# Tuning a nanobody against an alanine-phosphoribitol ligase

The target is a protein from Bacillaceae annotated as an alanine-phosphoribitol ligase, possibly a single domain of it.

Target sequence: MNKEEFIEVAKEIVESDKLELESSFKELGMDSTHVIELLIEYEVEYNIDILDDNLNLDDIKTLGDAYDYISKLVSTK

Starting nanobody (VHH): QVQLQESGGGLVQAGGSLRLSCAVSGISEPIDRFYWYRQAPGKQRELVAIINLGGGTLYADSAKGRFTISRDNTKNTVYLQMDNLKPEDTAVYYCNARYDTVLYWGQGTQVTVSS

Structure prediction before any mutation:
């Protein structure tokens, strides 16, 4: 899965021009609901189901964590 | 033609309960995923809950512990049980359904919670 495309979609949703995979959701002011809504945007984009694996939001703390989770779903669908 | 029809909204006092329903017509196969969203006046639409075909669920923080999403695959219908309602739950509630690669939206049902 292309990291740059992943980040570009995230920038539109988070409304930030300075997103990197190291960016922390907590430091961006995002709660768990915001993180869920971000993940949903990739469901349609990549035709995946974010509930197909054991999603633990405690493990999704950075944009990179979200990327790794979505990449796993795309590779195993 | 695929249509989503929400029902079960209305006026309720704080602390009360409502059960929303959303029935899908025009598709006989089970829906891949249902979502409930809500939108209060002057606010952005926000996620409330998700349920997938296998029965997996996920809730927004505002809904955890008070709302329960469920589905009946034989009726292609999703439900939202809302308990211990608060005035801040006042919104138009929308169901959203995903079948294959297409998203379908309902027209919305009004929920009003008075203090």
């Amino acid at each position: 899965m292309n990291k740059e495309e992943f980040i570009e979609v995230a920038k539109e949703i988070v409304e930030s021009d300075k997103l990197e995979l190291e960016s922390s959701f907590k430091e961006l002011g995002m709660d768990s609901t915001h993180v869920i809504e971000l993940l949903i945007e990739y469901e349609v984009e990549y035709n995946i189901d974010i509930l197909d694996d054991n999603l633990n939001l405690d493990d999704i703390k950075t944009l990179g964590d979200a990327y790794d989770y979505i990449s796993k779903l795309v590779s195993t669908k | 033609q695929v249509q989503l029809q929400e029902s079960g909204g209305g006026l309720v006092q704080a602390g009360g309960s409502l059960r929303l329903s959303c029935a899908v017509s025009g598709i006989s196969e089970p829906i891949d995923r249902f979502y409930w969203y809500r939108q209060a006046p002057g606010k952005q639409r926000e996620l409330v809950a998700i349920i997938n075909l296998g029965g997996g669920t996920l809730y927004a923080d505002s809904a955890k512990g008070r709302f329960t999403i469920s589905r009946d695959n034989t009726k292609n219908t999703v439900y939202l049980q809302m308990d211990n309602l608060k005035p801040e739950d006042t919104a138009v509630y929308y169901c959203n359904a995903r079948y294959d690669t297409v998203l379908y939206w309902g027209q919305g049902t009004q929920v009003t919670v008075s203090s």

The site on the target has a helical part (S32, T33, I36, E37, I40, E43, V44) and a loop part (N47, I48, D49, I50, L51, D52, L55), mixing hydrophobic side chains with acidic and polar ones.

Nothing here is measured: every structure and outcome is a prediction. Each round makes swaps in the nanobody and compares the result with the template, the best design so far. Numbering runs sequentially along each chain and follows no antibody scheme.

## Round 1: L103I

L103I, in CDR3, scores below the template. Leucine and isoleucine both rest against the target's V44, but the binder's R33 loses its packing with the target's E43 and D49. Moving a side-chain branch may be enough to disturb nearby contacts.

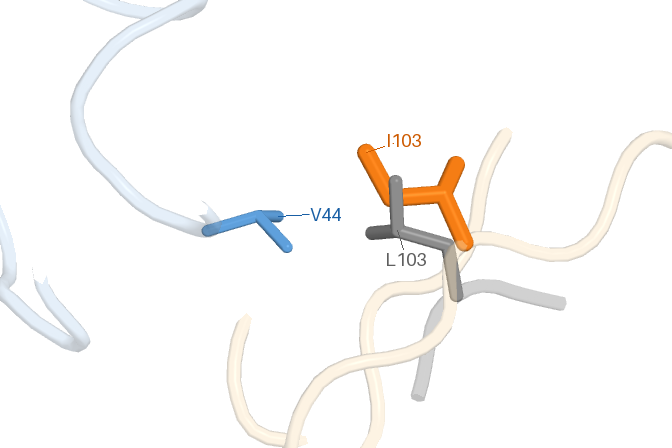
L103I beside the target's V44, with the old side chain gray, the new one orange and target residues blue. The close-ups each come from a single predicted structure, whose polar contacts are dashed; the text goes by what most predictions agree on, which may be fewer bonds.

## Round 2: N52I and L58F

These CDR2 swaps are expected to reduce affinity. I52 still meets the target's L51 but cannot make asparagine's hydrogen bond to D49, while F58 keeps leucine's partners, the target's I36 and L51. The binder's R98 gains a salt bridge to the target's E43, but the binder's Y35 loses its hydrogen bond there and R33 packs less well.

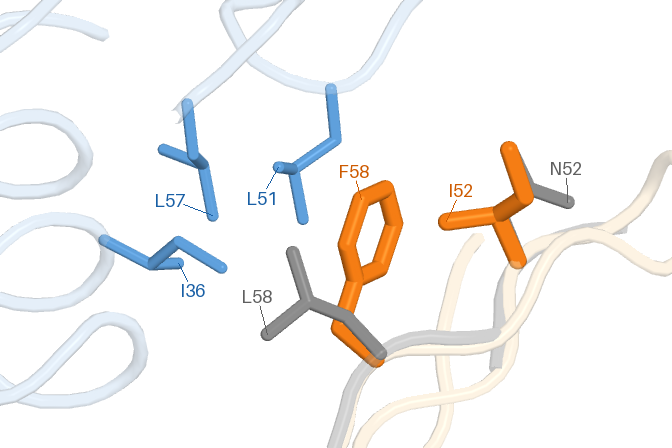
N52I and L58F with the target's I36, L51 and L57, the old binder overlaid on the new pose.

## Round 3: T57V and T101G

Pairing T57V in CDR2 with T101G in CDR3 is predicted to be harmful. Position 57 still only grazes the target's L51, and glycine gives up a faint contact with the target's N47. The binder's R98 again bridges to the target's E43, but contacts slip at the binder's R33, Y35 and L47, perhaps because glycine loosens CDR3.

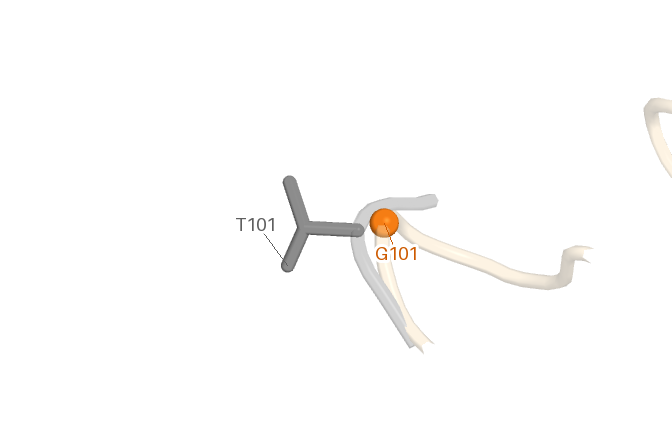
T101G, the old binder overlaid on the new pose, with no target residue close enough to draw.

## Round 4: R33L and Y35F

With these CDR1 swaps, the nanobody is expected to be a weaker binder. In the template, R33 forms salt bridges with the target's E43 and D49, while Y35 lies against I40 and hydrogen-bonds to E43. The variant cannot be placed reliably, plausibly because it removes both the charge and the hydroxyl that suit this acidic patch.

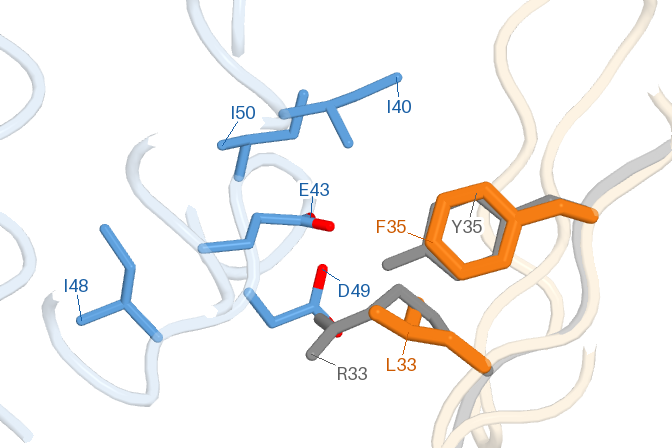
R33L and Y35F overlaid on the template's pose, near the target's I40, E43 and D49.

## Round 5: N52E and R98H

N52E in CDR2 with R98H in CDR3 scores far below the template, and its pose is uncertain. Glutamate would put a negative charge beside the target's D49, where asparagine makes a hydrogen bond. Histidine, shorter and mostly neutral, probably cannot copy arginine's hydrogen bonds to the target's N47 and the backbone of E43 and I48. Either swap could be responsible.

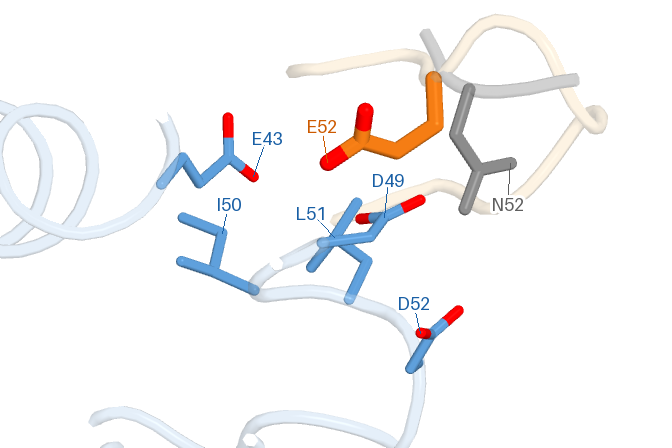
N52E near the target's E43, D49, L51 and D52.

## Round 6: R33Y and R98L

Replacing these CDR1 and CDR3 arginines is predicted to destabilize the complex. Y33 hydrogen-bonds to the target's E43 and touches I40 and L51, while L98 reaches only I40. The nanobody shifts, and its R45 finds a salt bridge with the target's D31. That apparently does not repay the arginines' lost salt bridges and backbone hydrogen bonds.

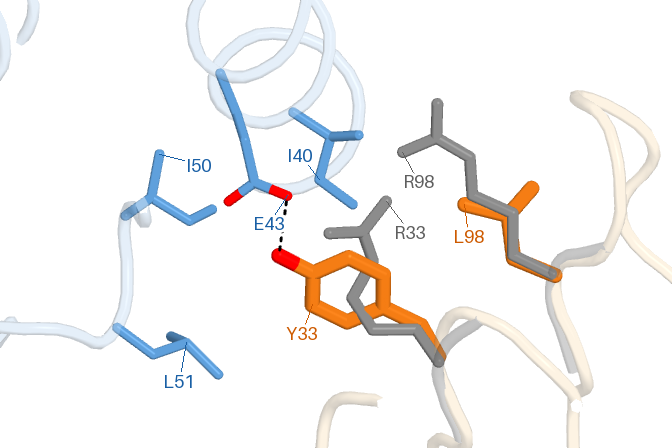
R33Y and R98L with the target's I40, E43, I50 and L51, the old binder overlaid on the new pose.

## Round 7: N52W

On its own, N52W in CDR2 is expected to reduce affinity sharply. No trustworthy pose emerges. Asparagine fits against the target's L51 while hydrogen-bonding to D49, and tryptophan is probably too bulky to do the same.

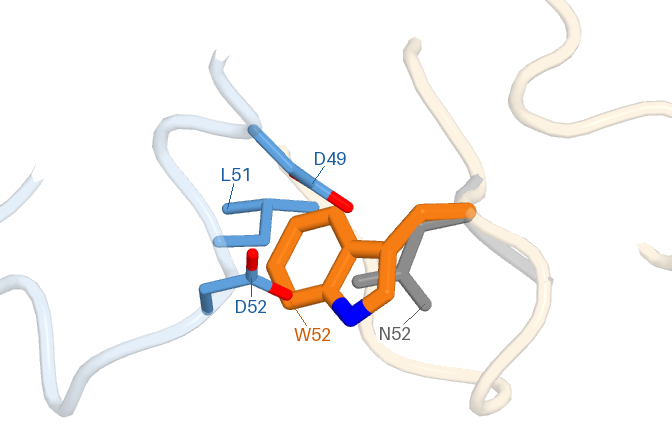
N52W overlaid on the template's pose, near the target's D49, L51 and D52.

## Round 8: Y99F and L103G

This CDR3 pair scores below the template. Position 99 has no lasting target contact either way, but glycine at 103 leaves the target's V44 without its hydrophobic partner, the likelier cause. The binder's R98 also loses its hydrogen bond to the target's N47.

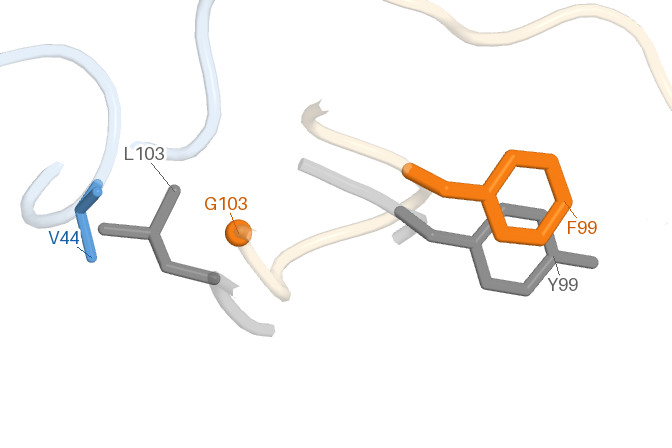
Y99F and L103G with the target's V44.

## Round 9: Y35P and T101Y

Y35P in CDR1 and T101Y in CDR3 are together predicted to be very harmful. The model cannot settle on a binding position. Proline removes the ring that meets the target's I40 and the hydroxyl that bonds to E43, and may distort the backbone. Tyrosine at 101 adds bulk near the target's N47, so the blame cannot be divided.

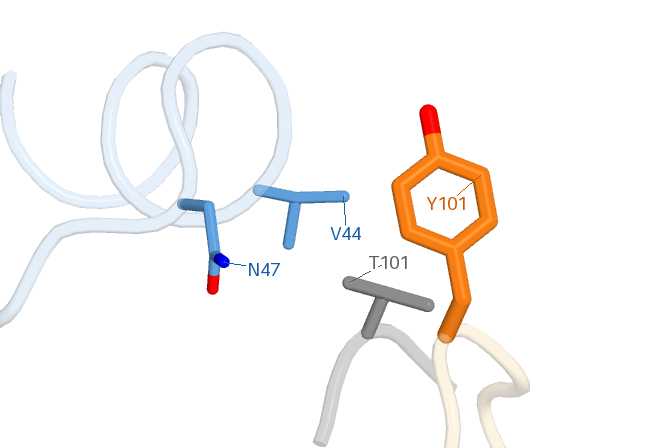
T101Y overlaid on the template's pose, near the target's V44 and N47.

## Round 10: T57F and T101S

A weaker binder is expected from T57F in CDR2 with T101S in CDR3. Serine turns a faint contact with the target's N47 into a hydrogen bond, while phenylalanine, for all its size, only skims the target's L51. At the target's E43, the binder's R98 gains a salt bridge and R33 loses packing. New polar contacts evidently do not guarantee a gain.

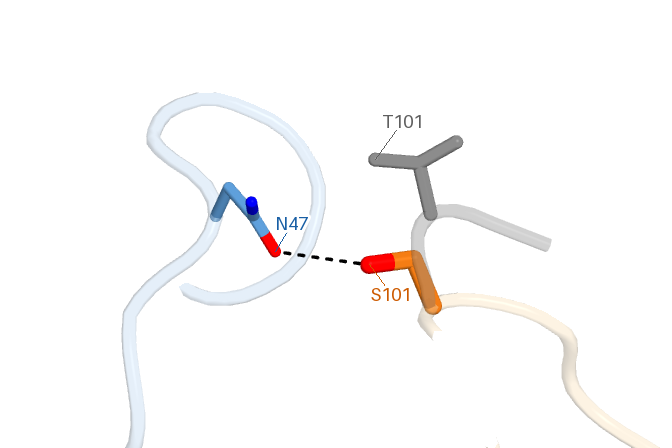
T101S beside the target's N47.

## Round 11: Y59F and T101Q

Y59F in CDR2 plus T101Q in CDR3 is expected to reduce affinity. Position 59 stays marginal to the target's I36, and the longer glutamine settles against the target's N47. The binder's R98 bridges to the target's E43, while its R33 loses packing with E43 and D49, possibly a poor trade.

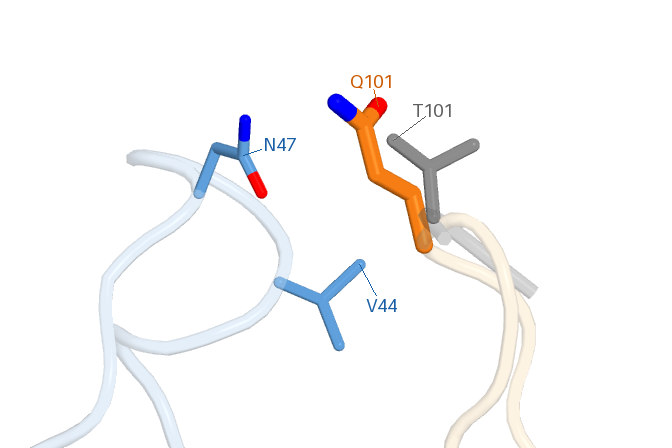
T101Q near the target's V44 and N47.

## Round 12: L58Y and Y59N

These neighboring CDR2 swaps are predicted to destabilize the complex. Y58 keeps the target's I36 and adds a hydrogen bond to T33, but lets go of L51. N59 loses its light touch on I36, and the binder's L47 parts from the target's I40. The lost hydrophobic contact seems to outweigh the new bond.

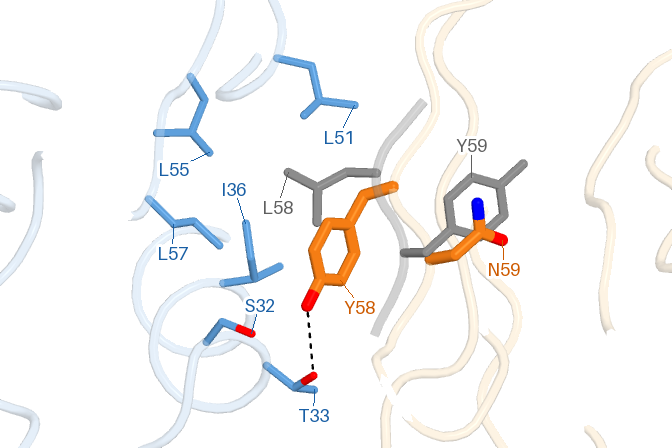
L58Y and Y59N with target residues including T33, I36 and L51.

## Round 13: T57I

T57I, in CDR2, scores below the template. Isoleucine gets no better hold on the target's L51 than threonine does, and the binder's R33 loses packing with the target's E43. As with valine and phenylalanine, a more hydrophobic residue here finds little to bury against.

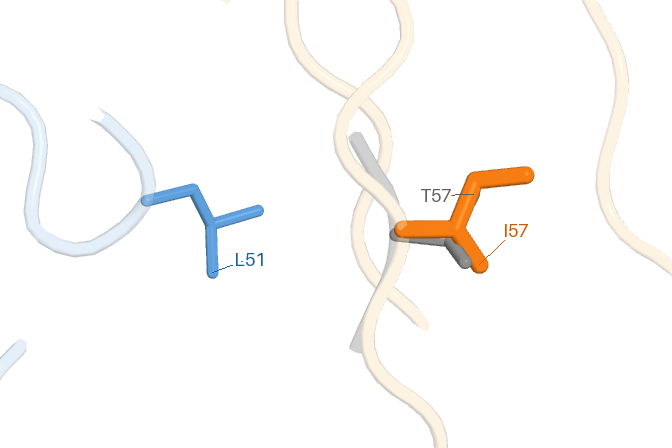
T57I near the target's L51.

## Round 14: L58I

The CDR2 swap L58I is predicted to be harmful. Both isomers touch the target's I36 and L51, so the contacts do not explain the drop. Leucine's shape may simply fit better.

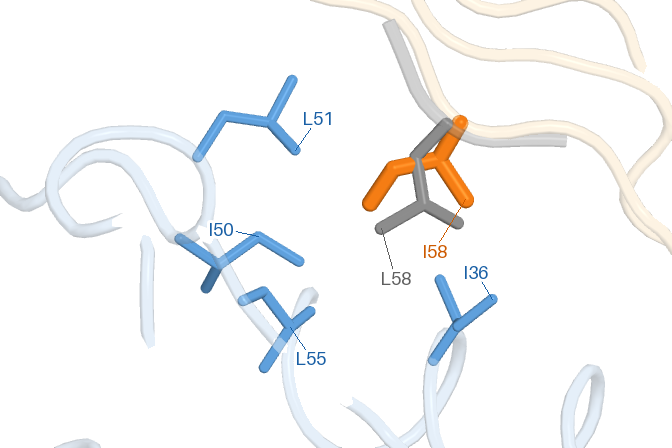
L58I among the target's I36, I50, L51 and L55.

## Round 15: L58V and T101R

L58V in CDR2 with T101R in CDR3 is expected to give a weaker binder. The smaller valine still reaches the target's I36 and L51, and arginine leans on the target's N47 without forming a salt bridge. The binder's N52 loses its hydrogen bond to the target's D49, which may account for the decline.

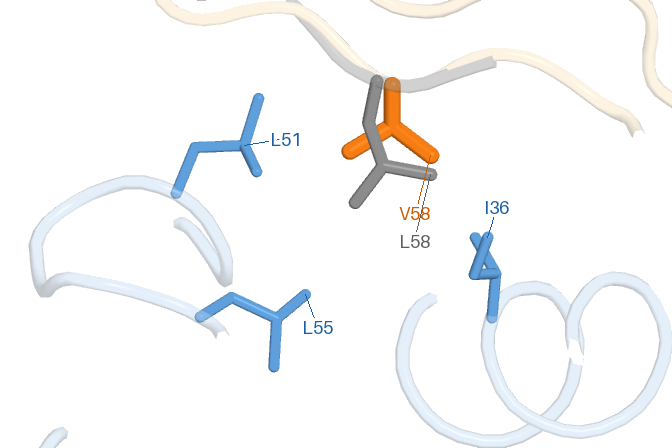
L58V near the target's I36, L51 and L55.

## Round 16: L53G

L53G, in CDR2, is predicted to be harmless, scoring about level with the template. Neither residue holds a contact with the target, and the loss of a backbone hydrogen bond between the binder's D61 and the target's T33 appears to cost little. The template stays as it is.

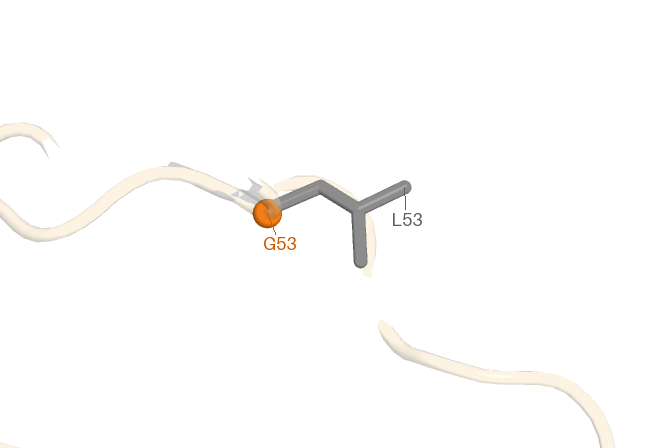
L53G, with no target residue close enough to draw.

## Round 17: G56T

G56T, in CDR2, is expected to enhance affinity. Glycine only brushes the target's L51, whereas threonine has a side chain to set against it. Covering more of this leucine while keeping the other contacts probably explains the gain. This design becomes the template.

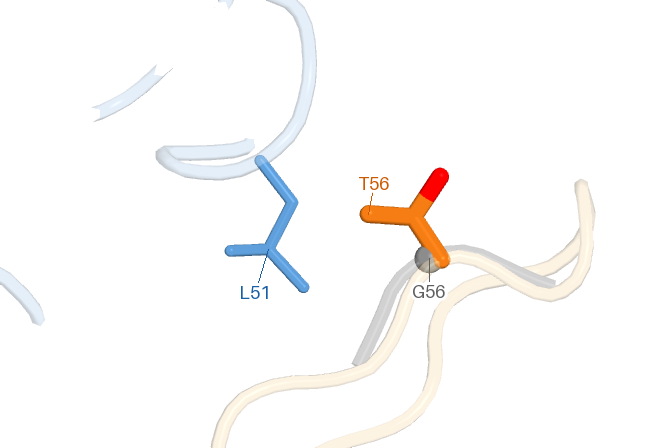
G56T beside the target's L51.

## Round 18: R33K and L103I

R33K in CDR1 with L103I in CDR3 scores above the new template. Lysine keeps the packing and salt bridges with the target's E43 and D49, though not arginine's hydrogen bond to the I48 backbone. I103 still meets the target's V44, and the binder's R98 loses its bond to the target's E43 backbone.

The contacts do not explain the gain. L103I alone scored lower in round 1, so lysine may help, or isoleucine may suit its new surroundings. Both swaps carry forward.

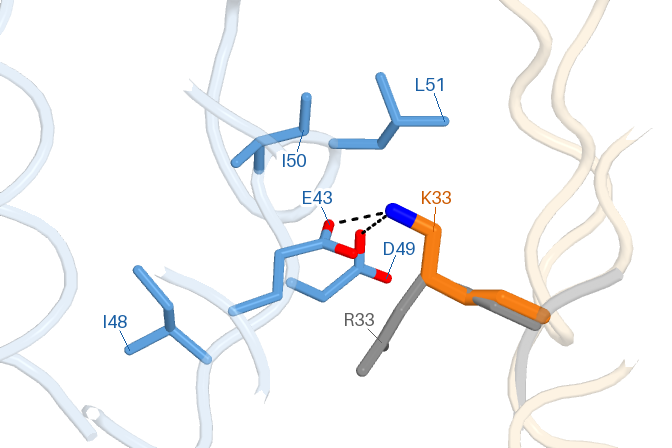
R33K with target residues including E43, I48 and D49.

## Round 19: S28T and V102D

S28T in CDR1 and V102D in CDR3 are together predicted to stabilize the complex. Neither position keeps a contact with the target before or after, so any benefit is presumably indirect, perhaps through loop shape. Both join the template.

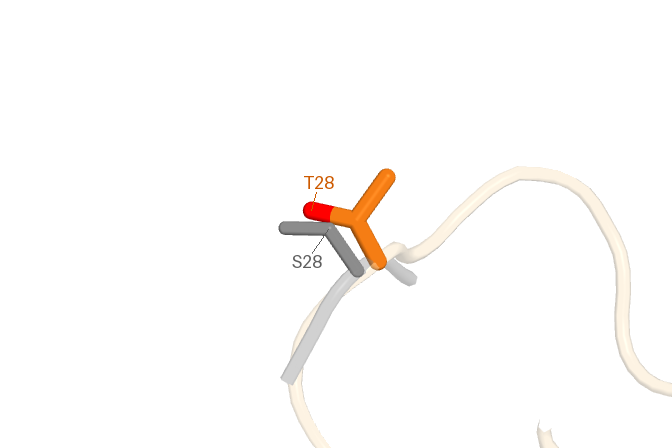
S28T, with no target residue close enough to draw.

## The final design

The best design carries S28T, R33K, G56T, V102D and L103I. It scores far above the starting nanobody, and its interface is predicted with confidence.

Final sequence: QVQLQESGGGLVQAGGSLRLSCAVSGITEPIDKFYWYRQAPGKQRELVAIINLGGTTLYADSAKGRFTISRDNTKNTVYLQMDNLKPEDTAVYYCNARYDTDIYWGQGTQVTVSS

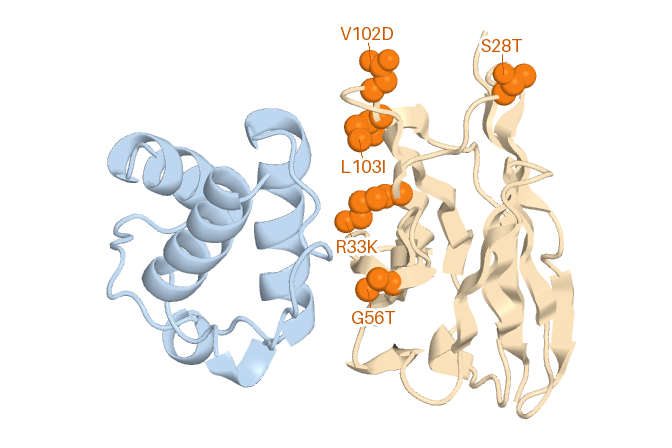
The final complex, with the target pale blue, the binder pale orange and the changed side chains as orange spheres.

## What this target wants

The predictions favor a positive charge at binder position 33, facing the target's E43 and D49, with lysine in the best design. Around it, they favor keeping the binder's Y35 to meet I40 and E43, its compact N52 to hydrogen-bond with D49, and its R98 to reach N47 and the I48 backbone. Of these, only position 52 was changed alone.

The target's hydrophobic surface appears to want modest, well-fitted side chains. The binder's L47, I50 and L58 together cover the target's I36, I40 and L51, with T56 adding to L51, while I103 covers the target's V44. The binder's framework residues A60 and D61 meet the target's T33 and S32.

The predictions argue against stripping charge or hydrogen-bond donors from the residues facing the acidic patch, and against bulk or negative charge at binder position 52. They also disfavor proline at 35, glycine at 103, hydrophobic swaps at 57, and replacing L58 or T101, though most of those changes were tested only in pairs.